Designing a minibinder against a Klebsiella efflux protein

An arginine, long and positively charged, stands among leucines, isoleucines and tyrosines on the largely helical surface of our target, a putative outer membrane efflux protein from Klebsiella. What should an 83-residue minibinder place against it? Every structure here is a prediction, and every effect on binding is computed from those structures, not measured.

Target sequence: MLNIDQVAHDTAAAVVQVQGYQKLVDIAKAQVNSLKQIGDLIRQRNDAGASSLSDVVQTDTRVEGAQSTLLQYQAALQRWKATLATYIGIGRH

Starting binder: MSRSETVKKLFERIVGDVNFKREYLKSESGFSKEYLEEVIEFLENALPALKELLKMAAEEDKKEFKKEIKELKKFIKEVKKEL

Predicted structure:
Amino acid sequence: MLNIDQVAHDTAAAVVQVQGYQKLVDIAKAQVNSLKQIGDLIRQRNDAGASSLSDVVQTDTRVEGAQSTLLQYQAALQRWKATLATYIGIGRH
Amino acid sequence: MSRSETVKKLFERIVGDVNFKREYLKSESGFSKEYLEEVIEFLENALPALKELLKMAAEEDKKEFKKEIKELKKFIKEVKKEL
């Protein structure tokens, strides 16, 4: 009885964690894409003499940081999905 | 790292990106209309991201997050005046 209730609680908690990290991944992806879009446009303007090289370089640096953050969240999401799968497998017994 | 710490780090990263553009615009003048329109689009894409992170934030962080969202809204209005 207690083991059944514990598995149900742990499964529900893991679902919440998967949902939360999925939202974080989605937000981080959007930020990467937004930074890439402005970086592409600023580079085009730098090629035409309309924007500074410093702004291009600093935006590229920000893209790299945002990509690193996205990768960290994707890894966390995958770990929680694996945890959830374990709980689902336990519950089938 | 806890999920609340992860939410705060992403929020702070996005705010950092906003502040980078704010400092650049303050340090120079004579920006083209096209460049300012790009900055506005970037800032307007950041706004819903910060609002979503506020929904996920630990209670102790919500006051700071709300303050930063208000400052971003002000910044968007300021840049639009330069058009």
């Amino acid at each position: 009885m207690l083991n059944i209730d514990q598995v149900a609680h742990d499964t529900a908690a893991a679902v919440v964690q998967v949902q939360g990290y999925q939202k974080l991944v989605d937000i981080a992806k959007a930020q990467v894409n937004s930074l890439k879009q402005i970086g592409d446009l600023i580079r085009q303007r730098n090629d035409a003499g309309a924007s500074s090289l410093s702004d291009v370089v600093q935006t590229d640096t920000r893209v790299e940081g945002a990509q690193s953050t996205l990768l960290q969240y994707q890894a966390a999401l995958q770990r929680w999905k694996a945890t959830l799968a374990t709980y689902i497998g336990i519950g089938r017994h | 790292m806890s999920r609340s710490e992860t939410v705060k780090k992403l929020f702070e990263r996005i705010v950092g990106d906003v502040n980078f553009k704010r400092e650049y615009l303050k340090s120079e003048s004579g920006f083209s209309k096209e460049y300012l329109e790009e900055v506005i689009e970037f800032l307007e894409n950041a706004l819903p991201a910060l609002k979503e992170l506020l929904k996920m934030a630990a209670e102790e962080d919500k006051k700071e997050f709300k303050k930063e969202i208000k400052e971003l809204k002000k910044f968007i209005k300021e840049v639009k005046k330069e058009l």

Each variant is made from, and compared with, the best design so far. Substitutions are always in the binder.

Loop residue S32 only grazes the target's R45. What does S32L do?

Prediction: It is expected to hurt badly, and is dropped. Leucine does pack against R45, so the contacts leave the loss unexplained.

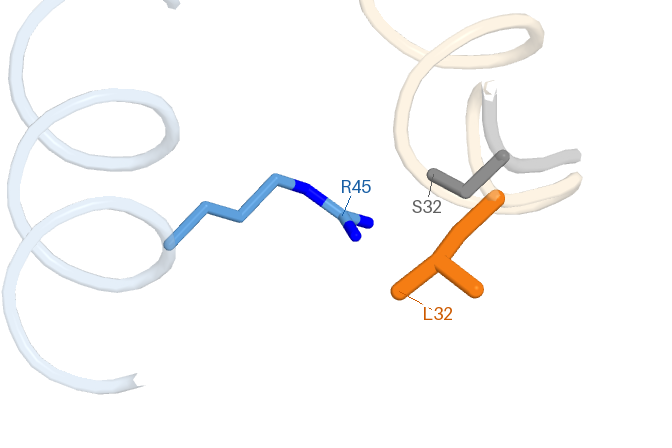
S32L beside target R45, with the old side chain gray, the new one orange and target residues blue. Here and below, any dashes link polar atoms that lie close in one sampled model; a bond that most other predictions lack is treated as absent in the text.

V7, in the binder's first helix, rests on target L24. How does V7F fare?

Prediction: The modelled interaction gets stronger, and V7F is carried forward. The ring reaches target G20 as well as L24, while binder L10 also settles onto L24. Glycine has no side chain, so it probably leaves room that phenylalanine fills better than valine.

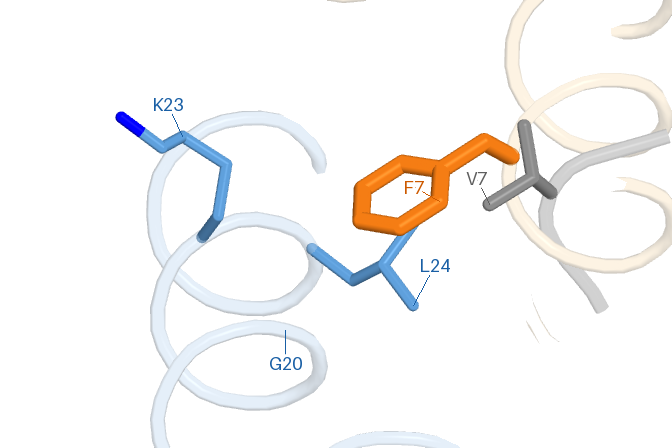
V7F with target G20, K23 and L24.

One turn along, L10 lies against target L24, I27 and Y73. What about L10N?

Prediction: It ranks far lower, with no reliable placement of the binder, and is discarded. A polar amide is probably a poor partner for this hydrophobic patch.

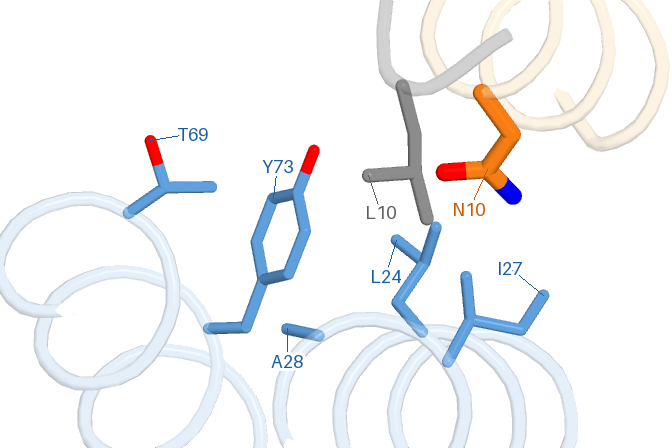
L10N with target L24, I27, A28, T69 and Y73.

In the loop, G30 brushes target R45 and F31 leans on it. What follows from G30P with F31W?

Prediction: The pair is expected to be very damaging and is left behind. Tryptophan still meets R45, while proline makes no lasting contact. Either a stiffer backbone or a bulkier ring could disturb the loop.

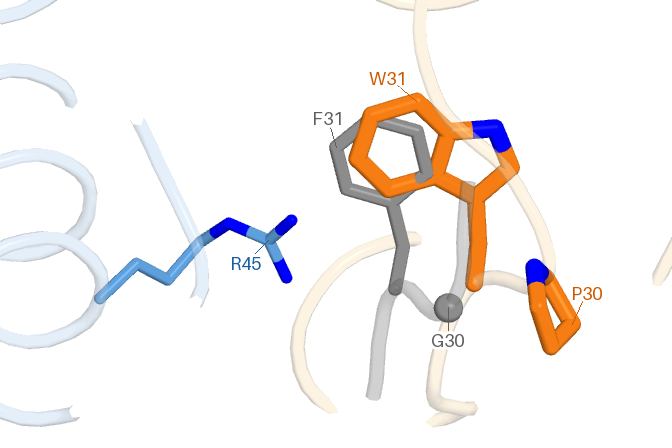
G30P and F31W near target R45.

R13 touches target G65 and hydrogen-bonds to T69, E28 sits near the like-charged target D55, and N45 hydrogen-bonds to target S34. Suppose we combine R13F, E28D and N45T?

Prediction: Binding is expected to be much worse, so none is kept. The model finds no convincing arrangement. Phenylalanine cannot supply arginine's hydrogen bond, but any of the three could be responsible.

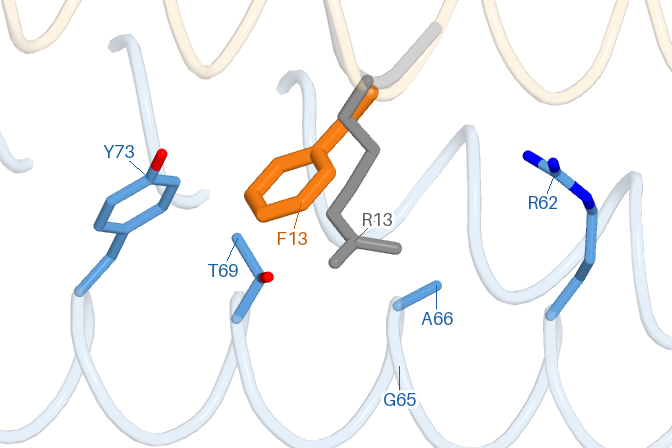
R13F, overlaid on the earlier pose, with target R62, G65, A66, T69 and Y73.

D17 forms a salt bridge with target R62, hydrogen-bonds to Q31 and touches L35. What if D17R joins R13F and G30Q, which alter the contacts with target T69 and R45?

Prediction: This variant ranks far lower and is set aside, its position on the target uncertain. D17R would turn attraction to R62 into repulsion, a plausible cause that is not tested alone.

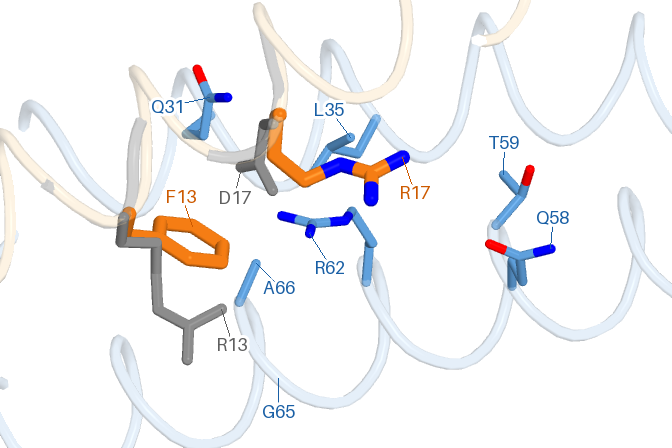
R13F and D17R, overlaid on the earlier pose, with target Q31, L35, Q58, T59, R62, G65 and A66.

Y24, in the first helix, contacts target I42 and D55 and hydrogen-bonds to R45. How does Y24K compare?

Prediction: It is tolerated but brings no clear gain, so tyrosine stays. Lysine forms a salt bridge with D55, perhaps offsetting the lost contacts with I42 and R45.

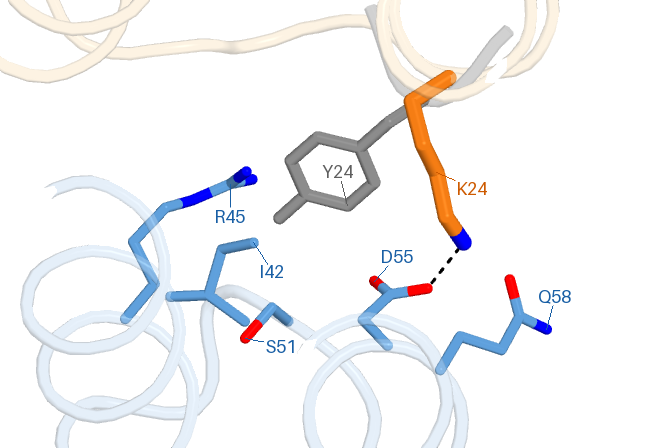
Y24K with target I42, R45, S51, D55 and Q58.

On the second helix, E52 pairs with target K23 and touches I27. What does E52K bring?

Prediction: The modelled interaction gets much weaker, and glutamate stays. In the new pose, lysine merely skims target H9. Replacing a salt bridge with like charges probably drives it away from K23.

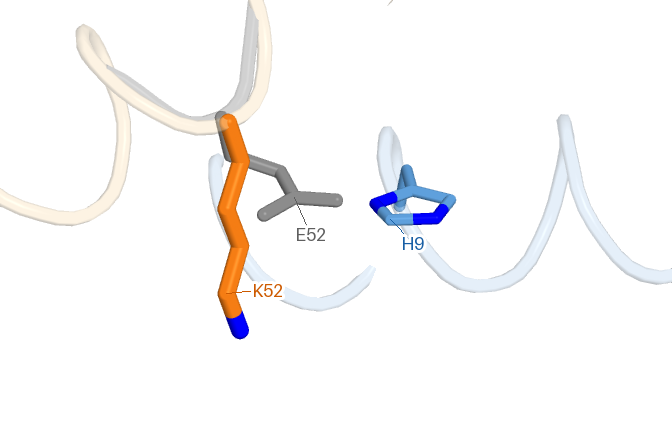
E52K near target H9, with the old binder overlaid on the new pose.

L10 sits in its hydrophobic patch, F42 covers target S34 and L35, and L53 meets target I27. What happens with L10V, F42M and L53K?

Prediction: The set is expected to hurt severely and is dropped. No dependable complex emerges. All three alter hydrophobic packing, so their effects cannot be separated.

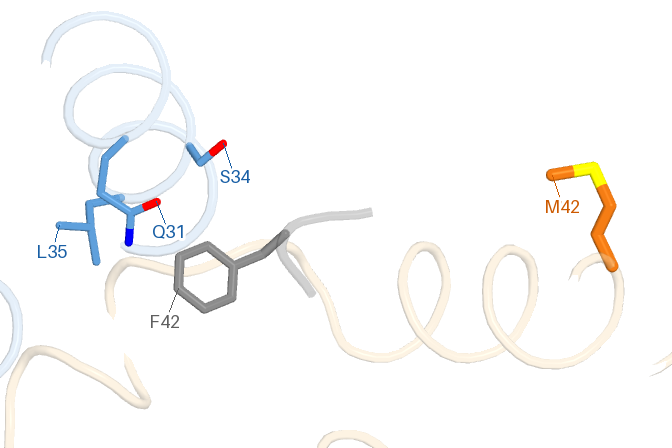
F42M, overlaid on the earlier pose, with target Q31, S34 and L35.

In the first helix, T6 touches target L24 and Y73, and the backbone of G16 hydrogen-bonds to target R62. What about T6S with G16S?

Prediction: The pair is predicted to be advantageous, and both are carried forward. S6 gives up L24 but adds a backbone hydrogen bond to Y73. S16 keeps the backbone bond to R62 and adds one from its side chain, and binder R3 gains a bond to target Q17. These polar links may explain the gain, though neither substitution is isolated.

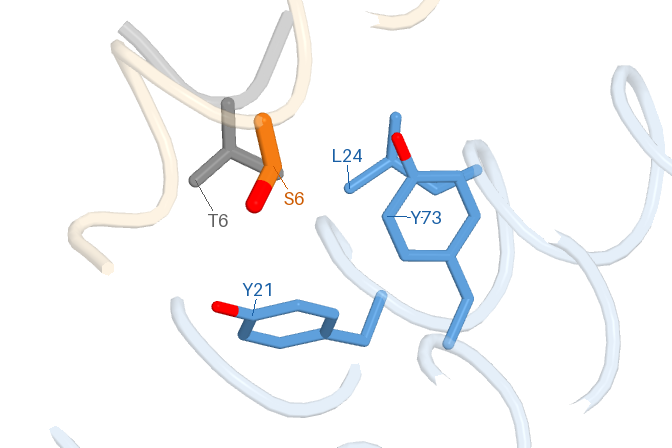
T6S with target Y21, L24 and Y73.

R13 still bonds to target T69, and loop residue S29 lies lightly against target R45. How do R13G and S29A fare?

Prediction: The variant ranks lower and is not kept. Neither new residue holds a contact. Losing arginine's reach is a likely cost, and glycine may also loosen the helix.

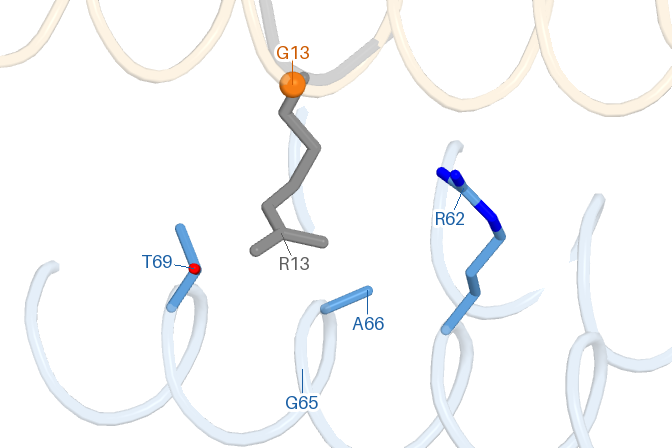
R13G with target R62, G65, A66 and T69.

L10 packs among target L24, I27 and Y73, while D17 pairs with target R62. What comes of L10F with D17F?

Prediction: They are expected to be highly damaging and are discarded. The binder finds no trustworthy pose. Crowding at position 10, the lost salt bridge, or both may be responsible.

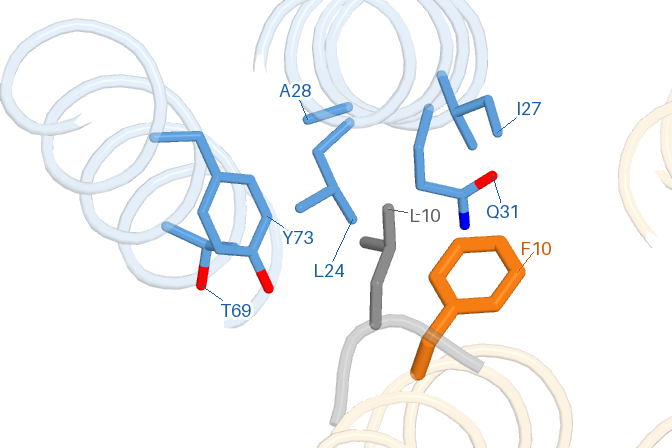
L10F, overlaid on the earlier pose, with target L24, I27, A28, Q31, T69 and Y73.

R3 bonds to target Q17 and lies over G20 and Y21, F31 leans on target R45, and E38 touches target L41. What of R3K, F31M and E38N?

Prediction: This variant is predicted to bind far worse and is dropped. K3 and N38 keep their packing, but the Q17 bond goes, M31 leaves R45, and binder Y24 loses its bond to R45. The cost may be spread over several places.

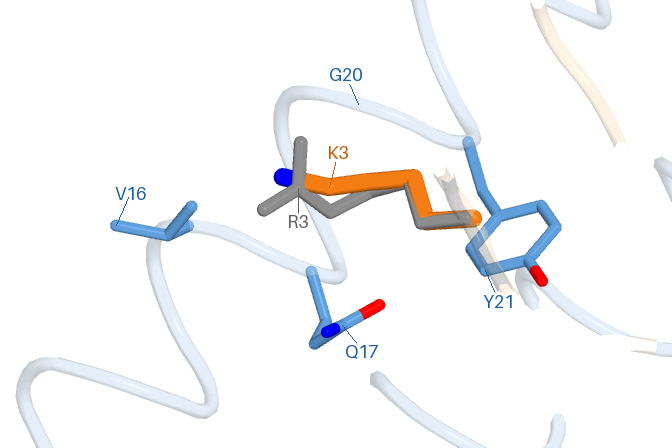
R3K with target V16, Q17, G20 and Y21.

Y24 bonds to target R45, E38 touches target L41, and E41 grazes target Q37. What changes with Y24F, E38Q and E41K?

Prediction: The ranking hardly moves, and the best design so far stands. F24 retains only D55, Q38 still meets L41, and K41 has no steady partner. The tyrosine hydroxyl appears dispensable here.

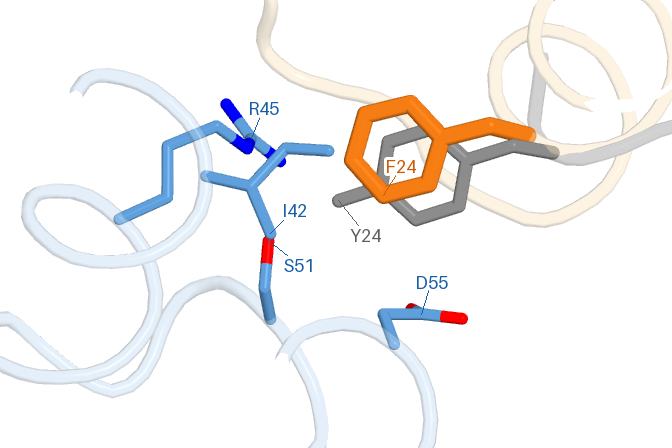
Y24F with target I42, R45, S51 and D55.

A49, on the second helix, just reaches target I27. What does A49D do?

Prediction: The modelled interaction gets weaker, so alanine stays. Aspartate presses against I27, where a charge is probably unwelcome, and binder N45 loses its bond to target S34.

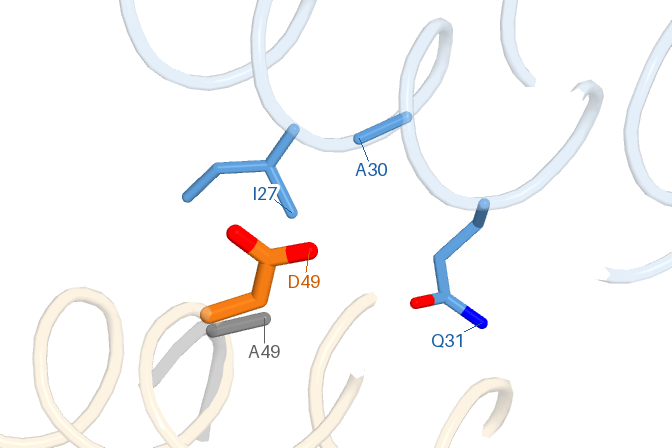
A49D with target I27, A30 and Q31.

Return to L10 and its target neighbors L24, I27 and Y73. How does L10W fare?

Prediction: It ranks far lower, and leucine stays. Tryptophan keeps Y73 but trades L24 and I27 for A28 and T69, while binder R3 and S6 lose packing. The patch seems to demand leucine's size and shape as well as its hydrophobicity.

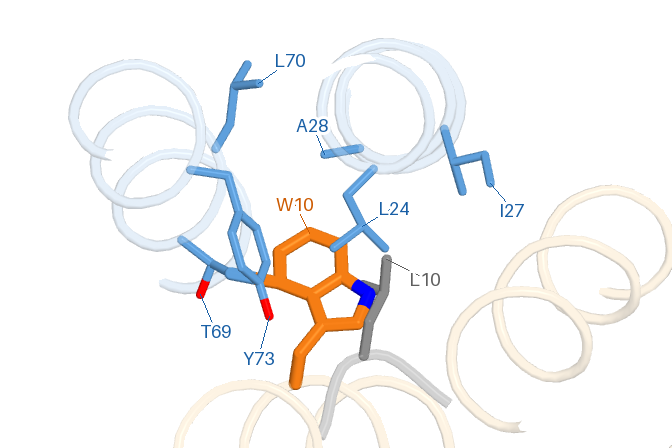
L10W with target L24, I27, A28, T69, L70 and Y73.

R3 bonds to target Q17 and covers G20 and Y21, K21 skims target I38 and I42, and A46 has no steady partner. What do R3L, K21I and A46Q do together?

Prediction: They are expected to help, and all are carried forward. L3 keeps the packing without the hydrogen bond, I21 rests on I38, and Q46 takes over the bond to target S34 from binder N45. Binder F20 also gains target I42 and D55. Better hydrophobic matching is plausible, but no single substitution can claim the credit.

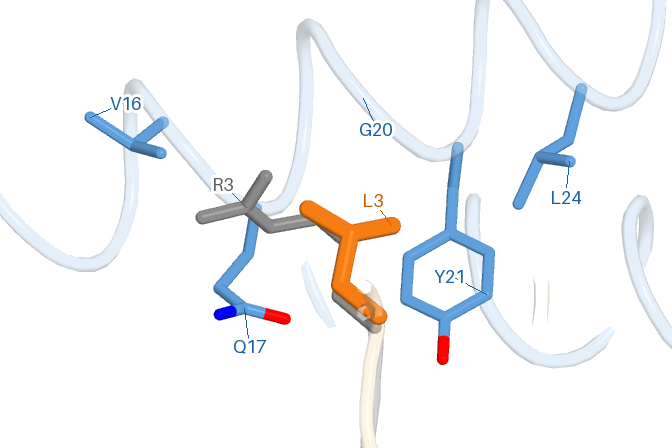
R3L with target V16, Q17, G20, Y21 and L24.

Y24 now touches target I42, S51 and D55 and bonds to R45. What about Y24I?

Prediction: It is tolerated, ranking about level, and is not adopted. Isoleucine keeps I42 and D55, and a new salt bridge from binder E28 to R45 may offset the lost hydrogen bond.

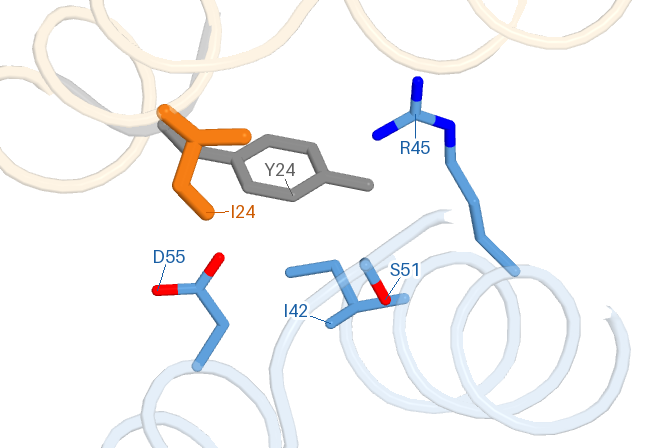
Y24I with target I42, R45, S51 and D55.

The best design overall carries R3L, T6S, V7F, G16S, K21I and A46Q. It ranks far higher than the start, and its interface is predicted with confidence.

Final binder: MSLSESFKKLFERIVSDVNFIREYLKSESGFSKEYLEEVIEFLENQLPALKELLKMAAEEDKKEFKKEIKELKKFIKEVKKEL

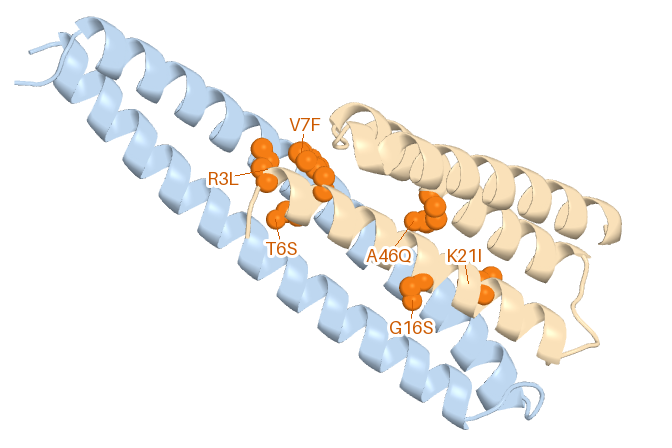
The final complex, with the target pale blue, the binder pale orange and side chains that differ from the start as orange spheres.

What, then, does this target want? The predictions favor hydrophobic packing along the binder's first helix: phenylalanine at 7 over target G20 and L24, and leucine at 10 among L24, I27 and Y73. They favor polar partners nearby, with D17 and S16 meeting target R62 and R13 reaching T69, and an acid at 52 facing target K23. Serine at 6, leucine at 3, isoleucine at 21 and glutamine at 46 are favored too, though, like S16, only as parts of combinations. Position 24 accepts varied side chains.

The predictions argue against polar or oversized residues at 10, reversing the charge at 52 and probably 17, and an acid at 49 beside target I27. They also favor leaving the loop near target R45 alone, since every variant that alters it ranks lower.